# Fitting a minibinder to a helix-turn-helix protein

A protein surface that mixes greasy side chains with charged and polar ones sets a binder two tasks: to cover the hydrophobic groups closely, and to leave the polar groups with either a partner or access to water. The largely helical site considered here, on a helix-turn-helix domain-containing protein from Aeromonas, has methionine, leucine and isoleucine among histidine, arginine and glutamate.

Target sequence: MPILPPLPRPQRRRIHKIIHATRDKGHARRLMAILLLHEGRTITDVHHLTGAARSTIGRWLRWYRDEGIDALGKVRTSIPRTKNENFSHLISMGYQ

Starting minibinder, 86 residues: SPEERERRLRQARRDAIPFFRFLVRHGFVDARAAVPKSPREIEEKAVELFRIYMKGLPEYNSLSEAEKQELADLMAELVRRYRAAQ

Predicted starting complex, target first:
Amino acid sequence: MPILPPLPRPQRRRIHKIIHATRDKGHARRLMAILLLHEGRTITDVHHLTGAARSTIGRWLRWYRDEGIDALGKVRTSIPRTKNENFSHLISMGYQ
Amino acid sequence: SPEERERRLRQARRDAIPFFRFLVRHGFVDARAAVPKSPREIEEKAVELFRIYMKGLPEYNSLSEAEKQELADLMAELVRRYRAAQ
């Protein structure tokens, strides 16, 4: 049983354009993972092809189902360090 | 027609190059990618991702299996050349 249905051609083209435009590795991996799921691949296949953990793919799928393709482009800050380190990092990323 | 087939093949080749650049840009073909272990496994992954990516393009979908394999071989060669230059 496929996790996602096949994509209609216009939506597939939209995803291809977003993939070509993005410069963020995380965004690209999330888009590719969703594309693979729409092709009928299993979570295990997507794990092997993209390198993402199975639980991570599950989170991306939930975001995608809840909010659509734009959910995969949002900055979702994972804060693995102290608040001070993360704050400095965000300032650096936000610098023009 | 032969002219139509050649045009579709040319377009599919043009689409393959940007996808290769996508793979390079995002680290899918680097030695430090999260999953791949050997040069052959990296090539096979890249070709499999390539086939999935190209599957949605109408010019590609109309090609014969031999022509699709020619493009897969192009992708594998690009990956080999990139990695050899690292």

All structures and outcomes below are computed predictions rather than measurements, and real binding may differ.

The starting binder meets the target mainly through its first helix, its second helix and the loop between them. Every edit is to the binder. Each trial starts from the best design so far, the incumbent, and is judged against it.

## The second helix and its flanking loops

Trial 1 makes Lys45Arg in the second helix, and predicted binding is much stronger. Lysine and arginine both rest against target Leu49, while elsewhere binder Tyr53 stops packing against target His20. Arginine keeps the positive charge but spreads it over a broad, flat group, which might cover the leucine better. The contacts themselves do not explain so large a gain. Arg45 is carried forward.

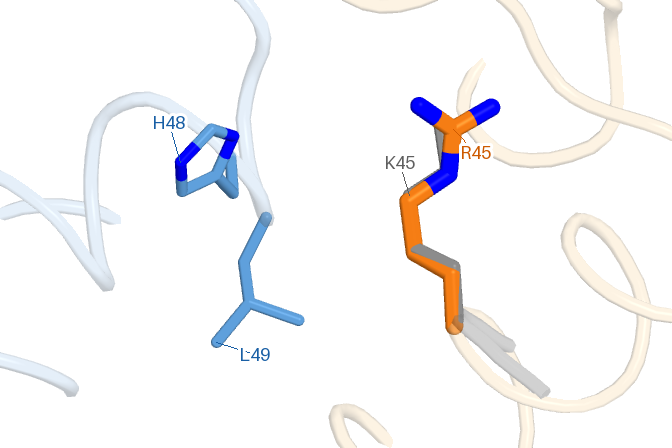
Lys45Arg, with the old side chain in gray, the new one in orange, and target His48 and Leu49 in blue. These views use one predicted model apiece and draw its polar contacts as dashes; the description keeps to bonds found in a majority of the models.

Trial 2 combines Glu48Gly and Ile52Met, a pair expected to hurt badly. In the incumbent, binder Glu48 forms a salt bridge with target Arg41, and binder Ile52 lies against target Leu35, Leu36 and Glu39. The variant cannot be placed reliably on the target, so its contacts are unknown. Glycine removes the charge and tends to loosen a helix, a plausible cause, but the edits cannot be judged separately. Neither is kept.

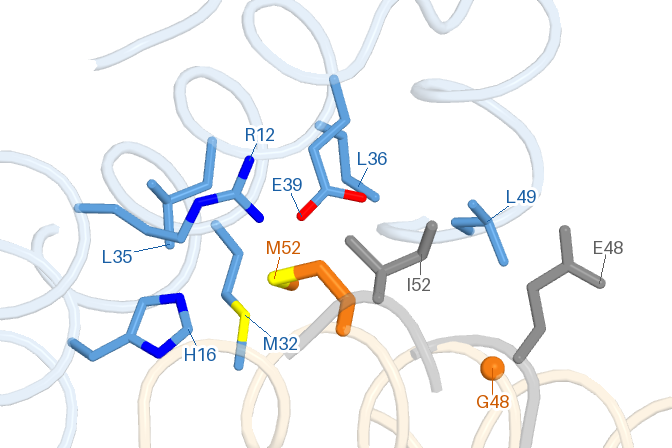
Glu48Gly and Ile52Met, with target residues including Leu35, Leu36, Glu39 and Leu49.

With Lys37Tyr, in the connecting loop, trial 3 gives weaker predicted binding. The lysine only grazes target His48, whereas the tyrosine leans on that residue and hydrogen bonds to its backbone. The added contact does not account for the loss, although a new hydrogen bond must always repay the cost of taking its partners out of water. The incumbent retains Lys37.

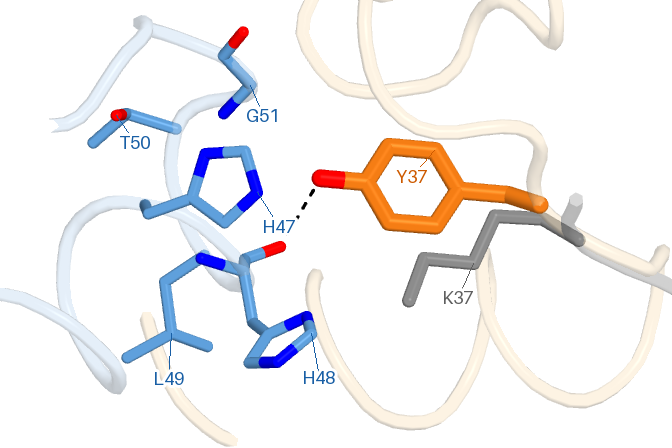
Lys37Tyr beside the target stretch from His47 to Gly51.

Trial 4 tries Gly56Ala at the end of the second helix, and predicted binding becomes much weaker. The glycine sits just within reach of target Arg12 and His16; with alanine, no dependable bound arrangement emerges. Alanine usually suits a helix better than glycine, so the inference is that this spot needs either very close approach or a backbone shape that glycine adopts more easily. Gly56 stays.

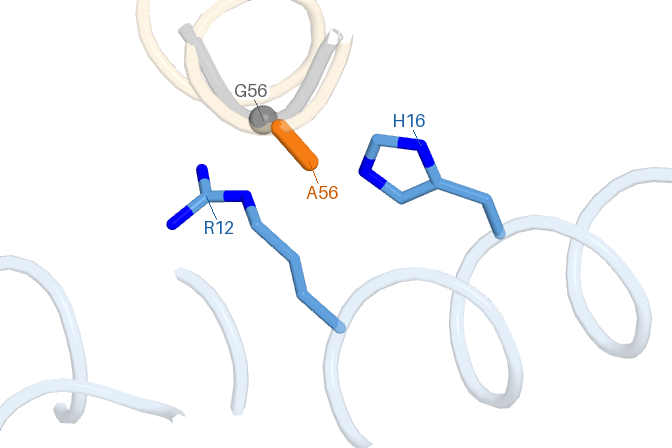
Gly56Ala near target Arg12 and His16, with the variant laid onto the earlier design's pose.

Ile52Phe and Leu57Phe come together in trial 5 and are expected to hurt greatly. Binder Phe52 keeps isoleucine's packing partners and also reaches target Met32, but loses a backbone hydrogen bond to target Arg12. Binder Phe57, just past the helix, touches target His16 as leucine did. Meanwhile binder Phe28 and Leu49 both come away from target Met32, and the latter from target Leu36 too. The extra bulk may prop the surfaces apart, though either ring could be responsible. Both are dropped.

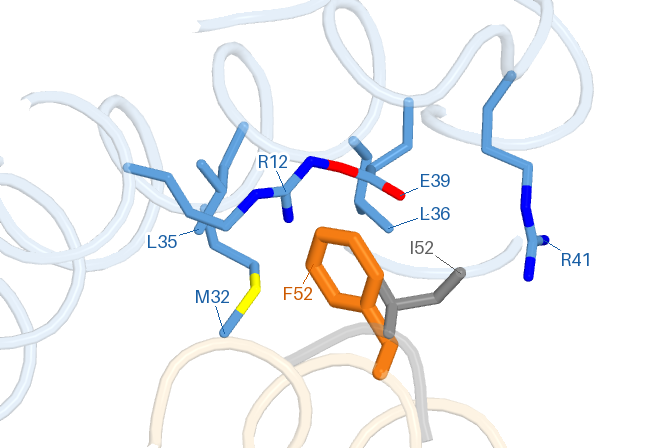
Ile52Phe among target Arg12, Met32, Leu35, Leu36, Glu39 and Arg41.

Trial 6 makes Ile52Val, and predicted binding is stronger. Valine is one carbon smaller yet still meets target Leu35, Leu36 and Glu39, and binder Ala34 gains contact with target Gly51. The backbone hydrogen bond to target Arg12 is missing here, though later models with valine show it. A compact side chain may cover this patch while letting the helix settle more comfortably. Val52 joins Arg45 in the incumbent.

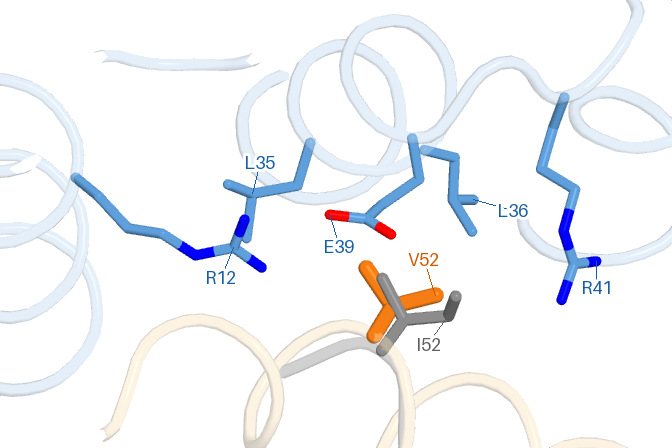
Ile52Val facing target Leu35, Leu36 and Glu39, with Arg12 and Arg41 also drawn.

## The first helix and the patch around target Met32

In trial 7, Phe22Ile makes predicted binding far weaker. The binder's phenylalanine spans target Ile19, Ala28 and Met32. Isoleucine holds only Ile19 of these and touches target His20 instead. Binder Arg25 picks up hydrogen bonds to the backbone of target His20 and Thr22, but these apparently cannot replace a broad ring lying across a hydrophobic patch. Phe22 remains.

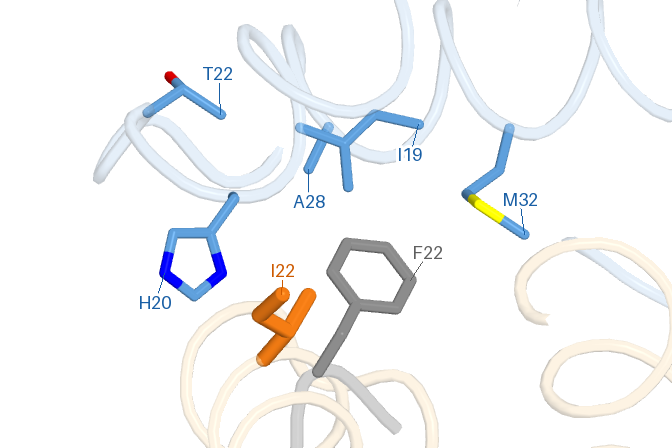
Phe22Ile with target Ile19, His20, Thr22, Ala28 and Met32.

Trial 8, Phe22Tyr, is also expected to hurt severely. Tyrosine preserves the ring's packing partners and adds a hydrogen bond to the backbone of target Ala28, while binder Leu57 loses touch with target His16. The hydroxyl may be costly to bury, or may nudge the binder out of position. Taken with the isoleucine result, this suggests a need for both aromatic reach and a nonpolar tip. The incumbent stands.

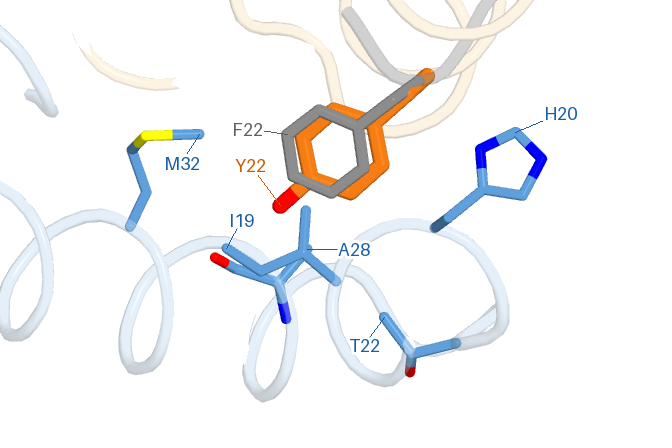
Phe22Tyr beside target residues including Ile19, Ala28 and Met32.

## The tip of the second helix and the connecting loop

Gly56Asn, in trial 9, leaves predicted binding much weaker. Where glycine hardly meets the target, asparagine presses against target Arg12 and His16 and hydrogen bonds to the arginine. Contacts shift well beyond the edit: binder Phe28 trades target Ala28 for Thr50, for example, and binder Leu57 leaves target His16. As with alanine, a side chain here seems to disturb how the whole binder sits. Glycine is retained.

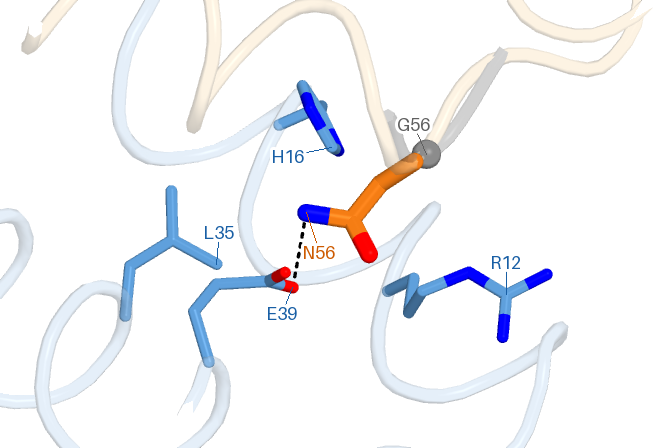
Gly56Asn with target Arg12, His16, Leu35 and Glu39.

Trial 10 pairs Val29Leu with Lys37Tyr, and together these loop edits are expected to help. Binder position 29 has no consistent target contact with either side chain. Binder Tyr37 replaces lysine's glancing touch with hydrogen bonds to the backbone of target His48 and Gly51. Binder Arg45 gains one to the backbone of target Leu49, while binder Ala34 leaves target Gly51.

Lys37Tyr alone was expected to hurt in trial 3, before Val52 arrived. Leu29 might reshape the loop to suit the tyrosine, or the changed background might matter; nothing isolates the cause. Both edits enter the incumbent.

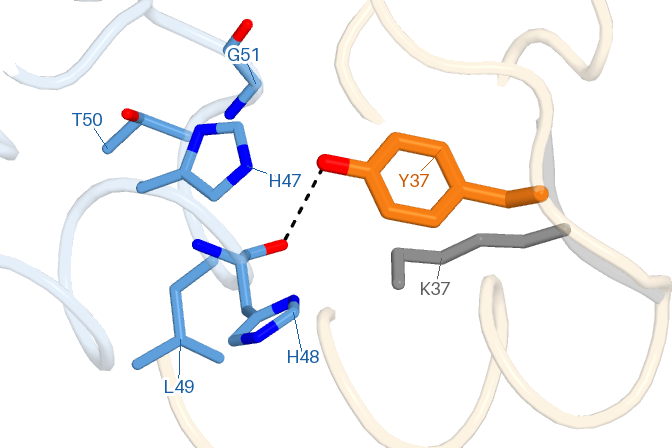
Lys37Tyr alongside target His47, His48, Leu49, Thr50 and Gly51.

## The contact face of the second helix

Trial 11 introduces Val52Ser and Lys55Leu, and predicted binding weakens sharply. The incumbent's Val52 covers target Leu35 and Leu36, and its Lys55 forms a salt bridge with target Glu39. The variant's placement is too uncertain to read contacts from. The pair puts a polar group by the leucines and a greasy one by the glutamate, and either mismatch could contribute. Both edits are discarded.

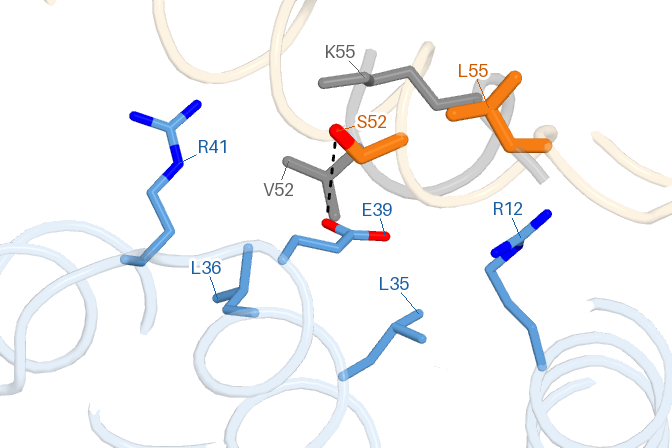
Val52Ser and Lys55Leu with target Arg12, Leu35, Leu36, Glu39 and Arg41.

For trial 12 the edit is Tyr53Phe, and predicted binding is weaker. Both rings lie against target His16, and the binder's backbone hydrogen bond to that residue survives. Removing the hydroxyl removes a hydrogen bond to target His20, and new contact with target Ile19 does not seem to make up for it. Tyr53 stays.

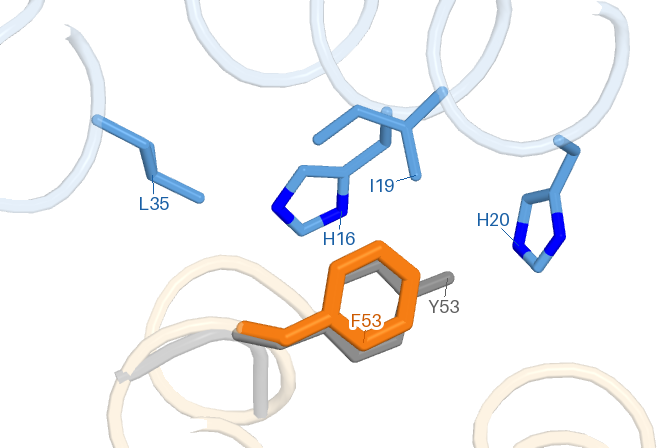
Tyr53Phe near target His16, Ile19, His20 and Leu35.

Tyr53Ser, in trial 13, is expected to hurt a great deal. The backbone hydrogen bond to target His16 persists, but the packing against that histidine and the bond to target His20 both disappear. Serine has a hydroxyl, yet is presumably too short to deliver it where tyrosine does. That it fares worse than phenylalanine suggests the ring matters in itself. The edit is set aside.

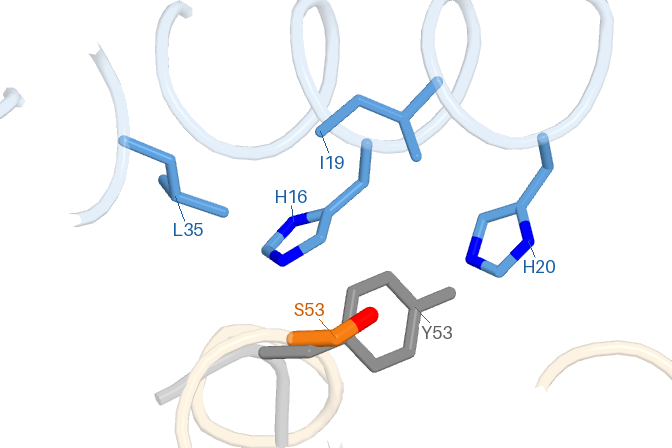
Tyr53Ser with target His16, Ile19, His20 and Leu35.

Trial 14 makes Leu49Ile, giving much weaker predicted binding. The binder's leucine contacts target Met32 and Leu36; isoleucine keeps Met32 but exchanges Leu36 for the target's own Leu49. These side chains are isomers with similar hydrophobicity, so shape is the likely issue: branching closer to the backbone puts the bulk in a different place. The binder keeps its leucine.

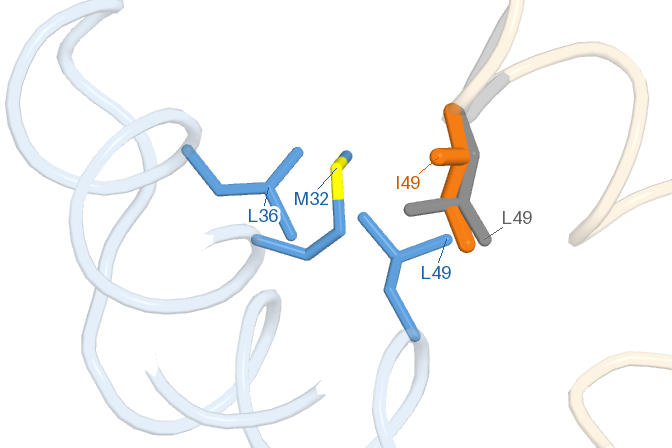
Binder Leu49Ile against target Met32, Leu36 and Leu49.

## The rim and the central contacts

In trial 15, Arg25Trp on the first helix is expected to hurt substantially. Binder Arg25 lies close to the positive charge of target Arg23, and tryptophan replaces that apparent repulsion with packing. Elsewhere, however, binder Arg45 comes near target Arg29, another like-charge pairing. The large ring may shift the binder, though the local contacts give no clear reason for the size of the loss. Arg25 is retained.

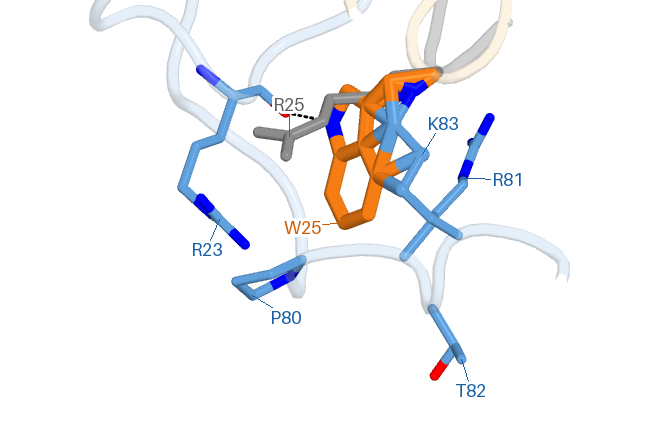
Arg25Trp with target Arg23 and Pro80 to Lys83, the old binder laid onto the new pose.

Trial 16, Val35Leu, leaves predicted binding essentially unchanged. Valine in this loop position touches target Gly51, and leucine extends to target His47 as well. The spot seems to accommodate either side chain without rewarding the extra reach. Val35 remains in the incumbent.

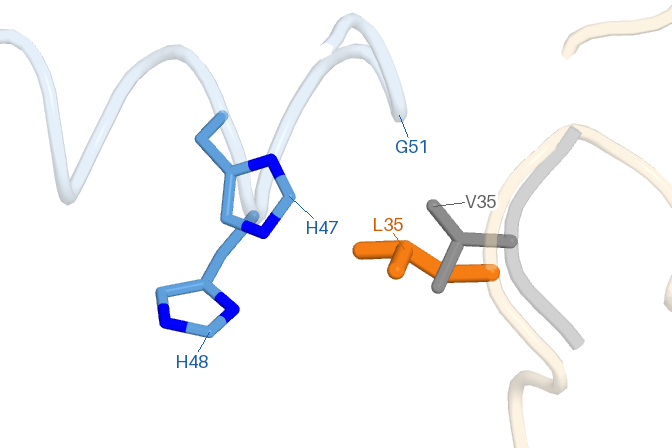
Val35Leu beside target His47, His48 and Gly51.

With Val52Met, trial 17 yields weaker predicted binding. Methionine maintains valine's contacts and adds target Met32, but binder Leu57 loses target His16 and binder Arg45 approaches the like charge of target Arg29. A long, flexible chain may crowd this patch and costs more to hold still. That reading agrees with valine's earlier advantage over isoleucine, and Val52 stays.

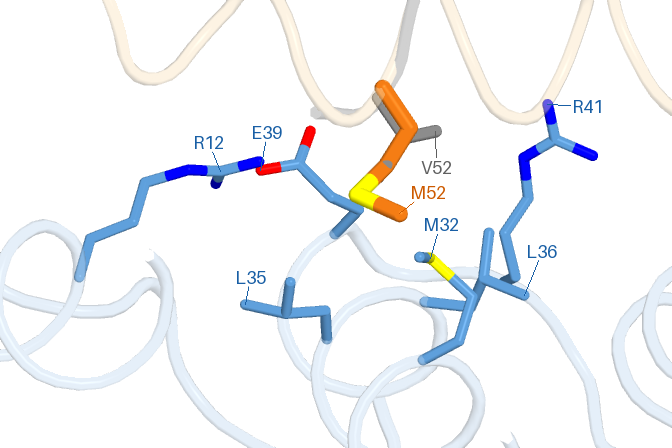
Val52Met among target residues including Met32, Leu35, Leu36 and Glu39.

Trial 18 tests Tyr53Ala, and predicted binding is far weaker. Like serine, alanine keeps only the backbone hydrogen bond to target His16, giving up the ring's packing and the bond to target His20. Binder Phe19 now touches that second histidine, apparently without compensating. The edit is rejected.

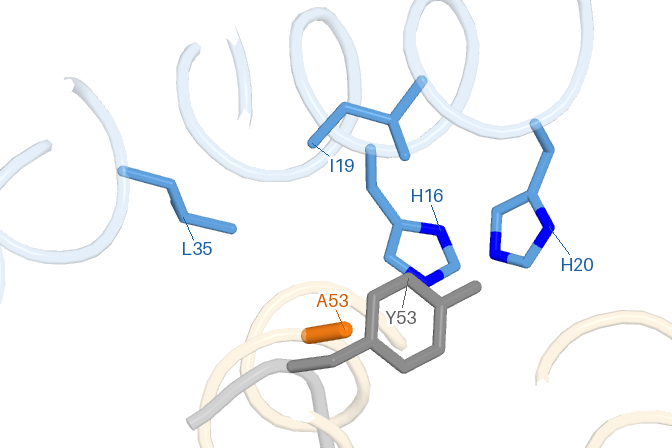
Tyr53Ala beside target His16, Ile19, His20 and Leu35.

Arg25Lys, in trial 19, makes no appreciable difference to predicted binding. Arginine sits near target Arg23, while lysine merely brushes target Thr22, Arg23 and Lys25. Both are flexible, charged and comfortable in water, which may be why they are interchangeable at this edge when tryptophan is not. The incumbent is unchanged.

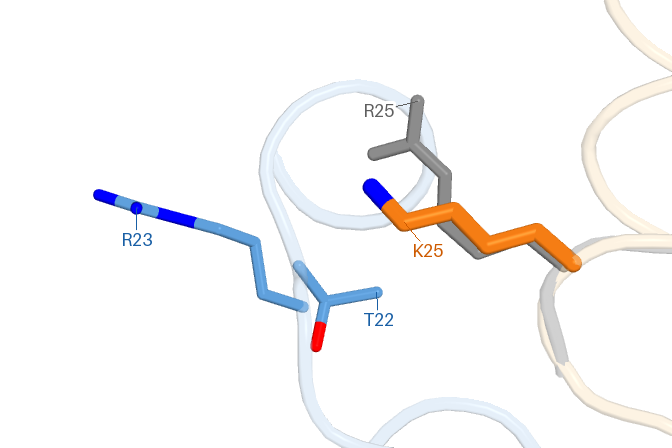
Arg25Lys near target Thr22 and Arg23.

## The interface as a whole

The best design overall is the one from trial 10, carrying Val29Leu, Lys37Tyr, Lys45Arg and Ile52Val. Its predicted binding is much stronger than the starting design's, and its interface is modelled with confidence.

Final sequence: SPEERERRLRQARRDAIPFFRFLVRHGFLDARAAVPYSPREIEERAVELFRVYMKGLPEYNSLSEAEKQELADLMAELVRRYRAAQ

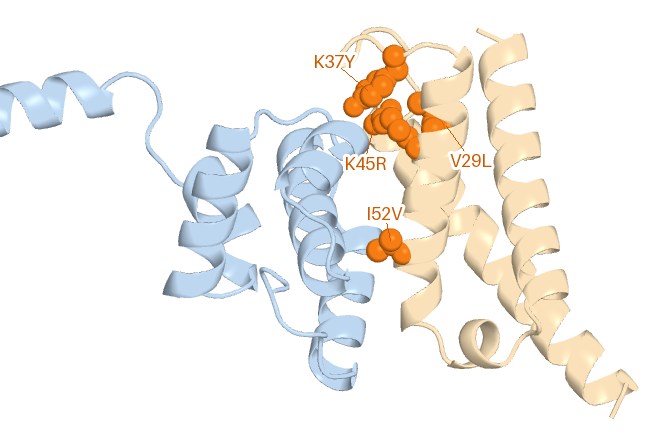
The final complex, with the target in pale blue, the binder in pale orange and the side chains that differ from the start as orange spheres.

The predictions favor closely fitted hydrophobic side chains at the center. Binder position 22 does best with phenylalanine across target Ile19, Ala28 and Met32; position 49 with leucine on target Met32 and Leu36; and position 52 with a compact valine by target Leu35 and Leu36. At binder position 53 they favor tyrosine, whose ring meets target His16 and whose hydroxyl reaches target His20, and at position 56 they favor glycine. Binder Phe19, His26 and Phe28 also contribute contacts but are never varied.

Around this center, the predictions prefer arginine to lysine at binder position 45, and support Tyr37 in the company of Leu29 and Val52. The salt bridges from binder Glu48 and Lys55 to target Arg41 and Glu39 look worth preserving, although each is removed only alongside another edit. Binder position 25 tolerates lysine, and position 35 leucine.

The changes to avoid, as modelled, are a side chain at binder position 56, extra bulk at 52, tryptophan at 25, isoleucine at 49, a hydroxyl on the ring at 22, and loss of the ring at 22 or 53. Several of these add local contacts while predicted binding weakens, so any new contact should be weighed against what the rest of the interface gives up.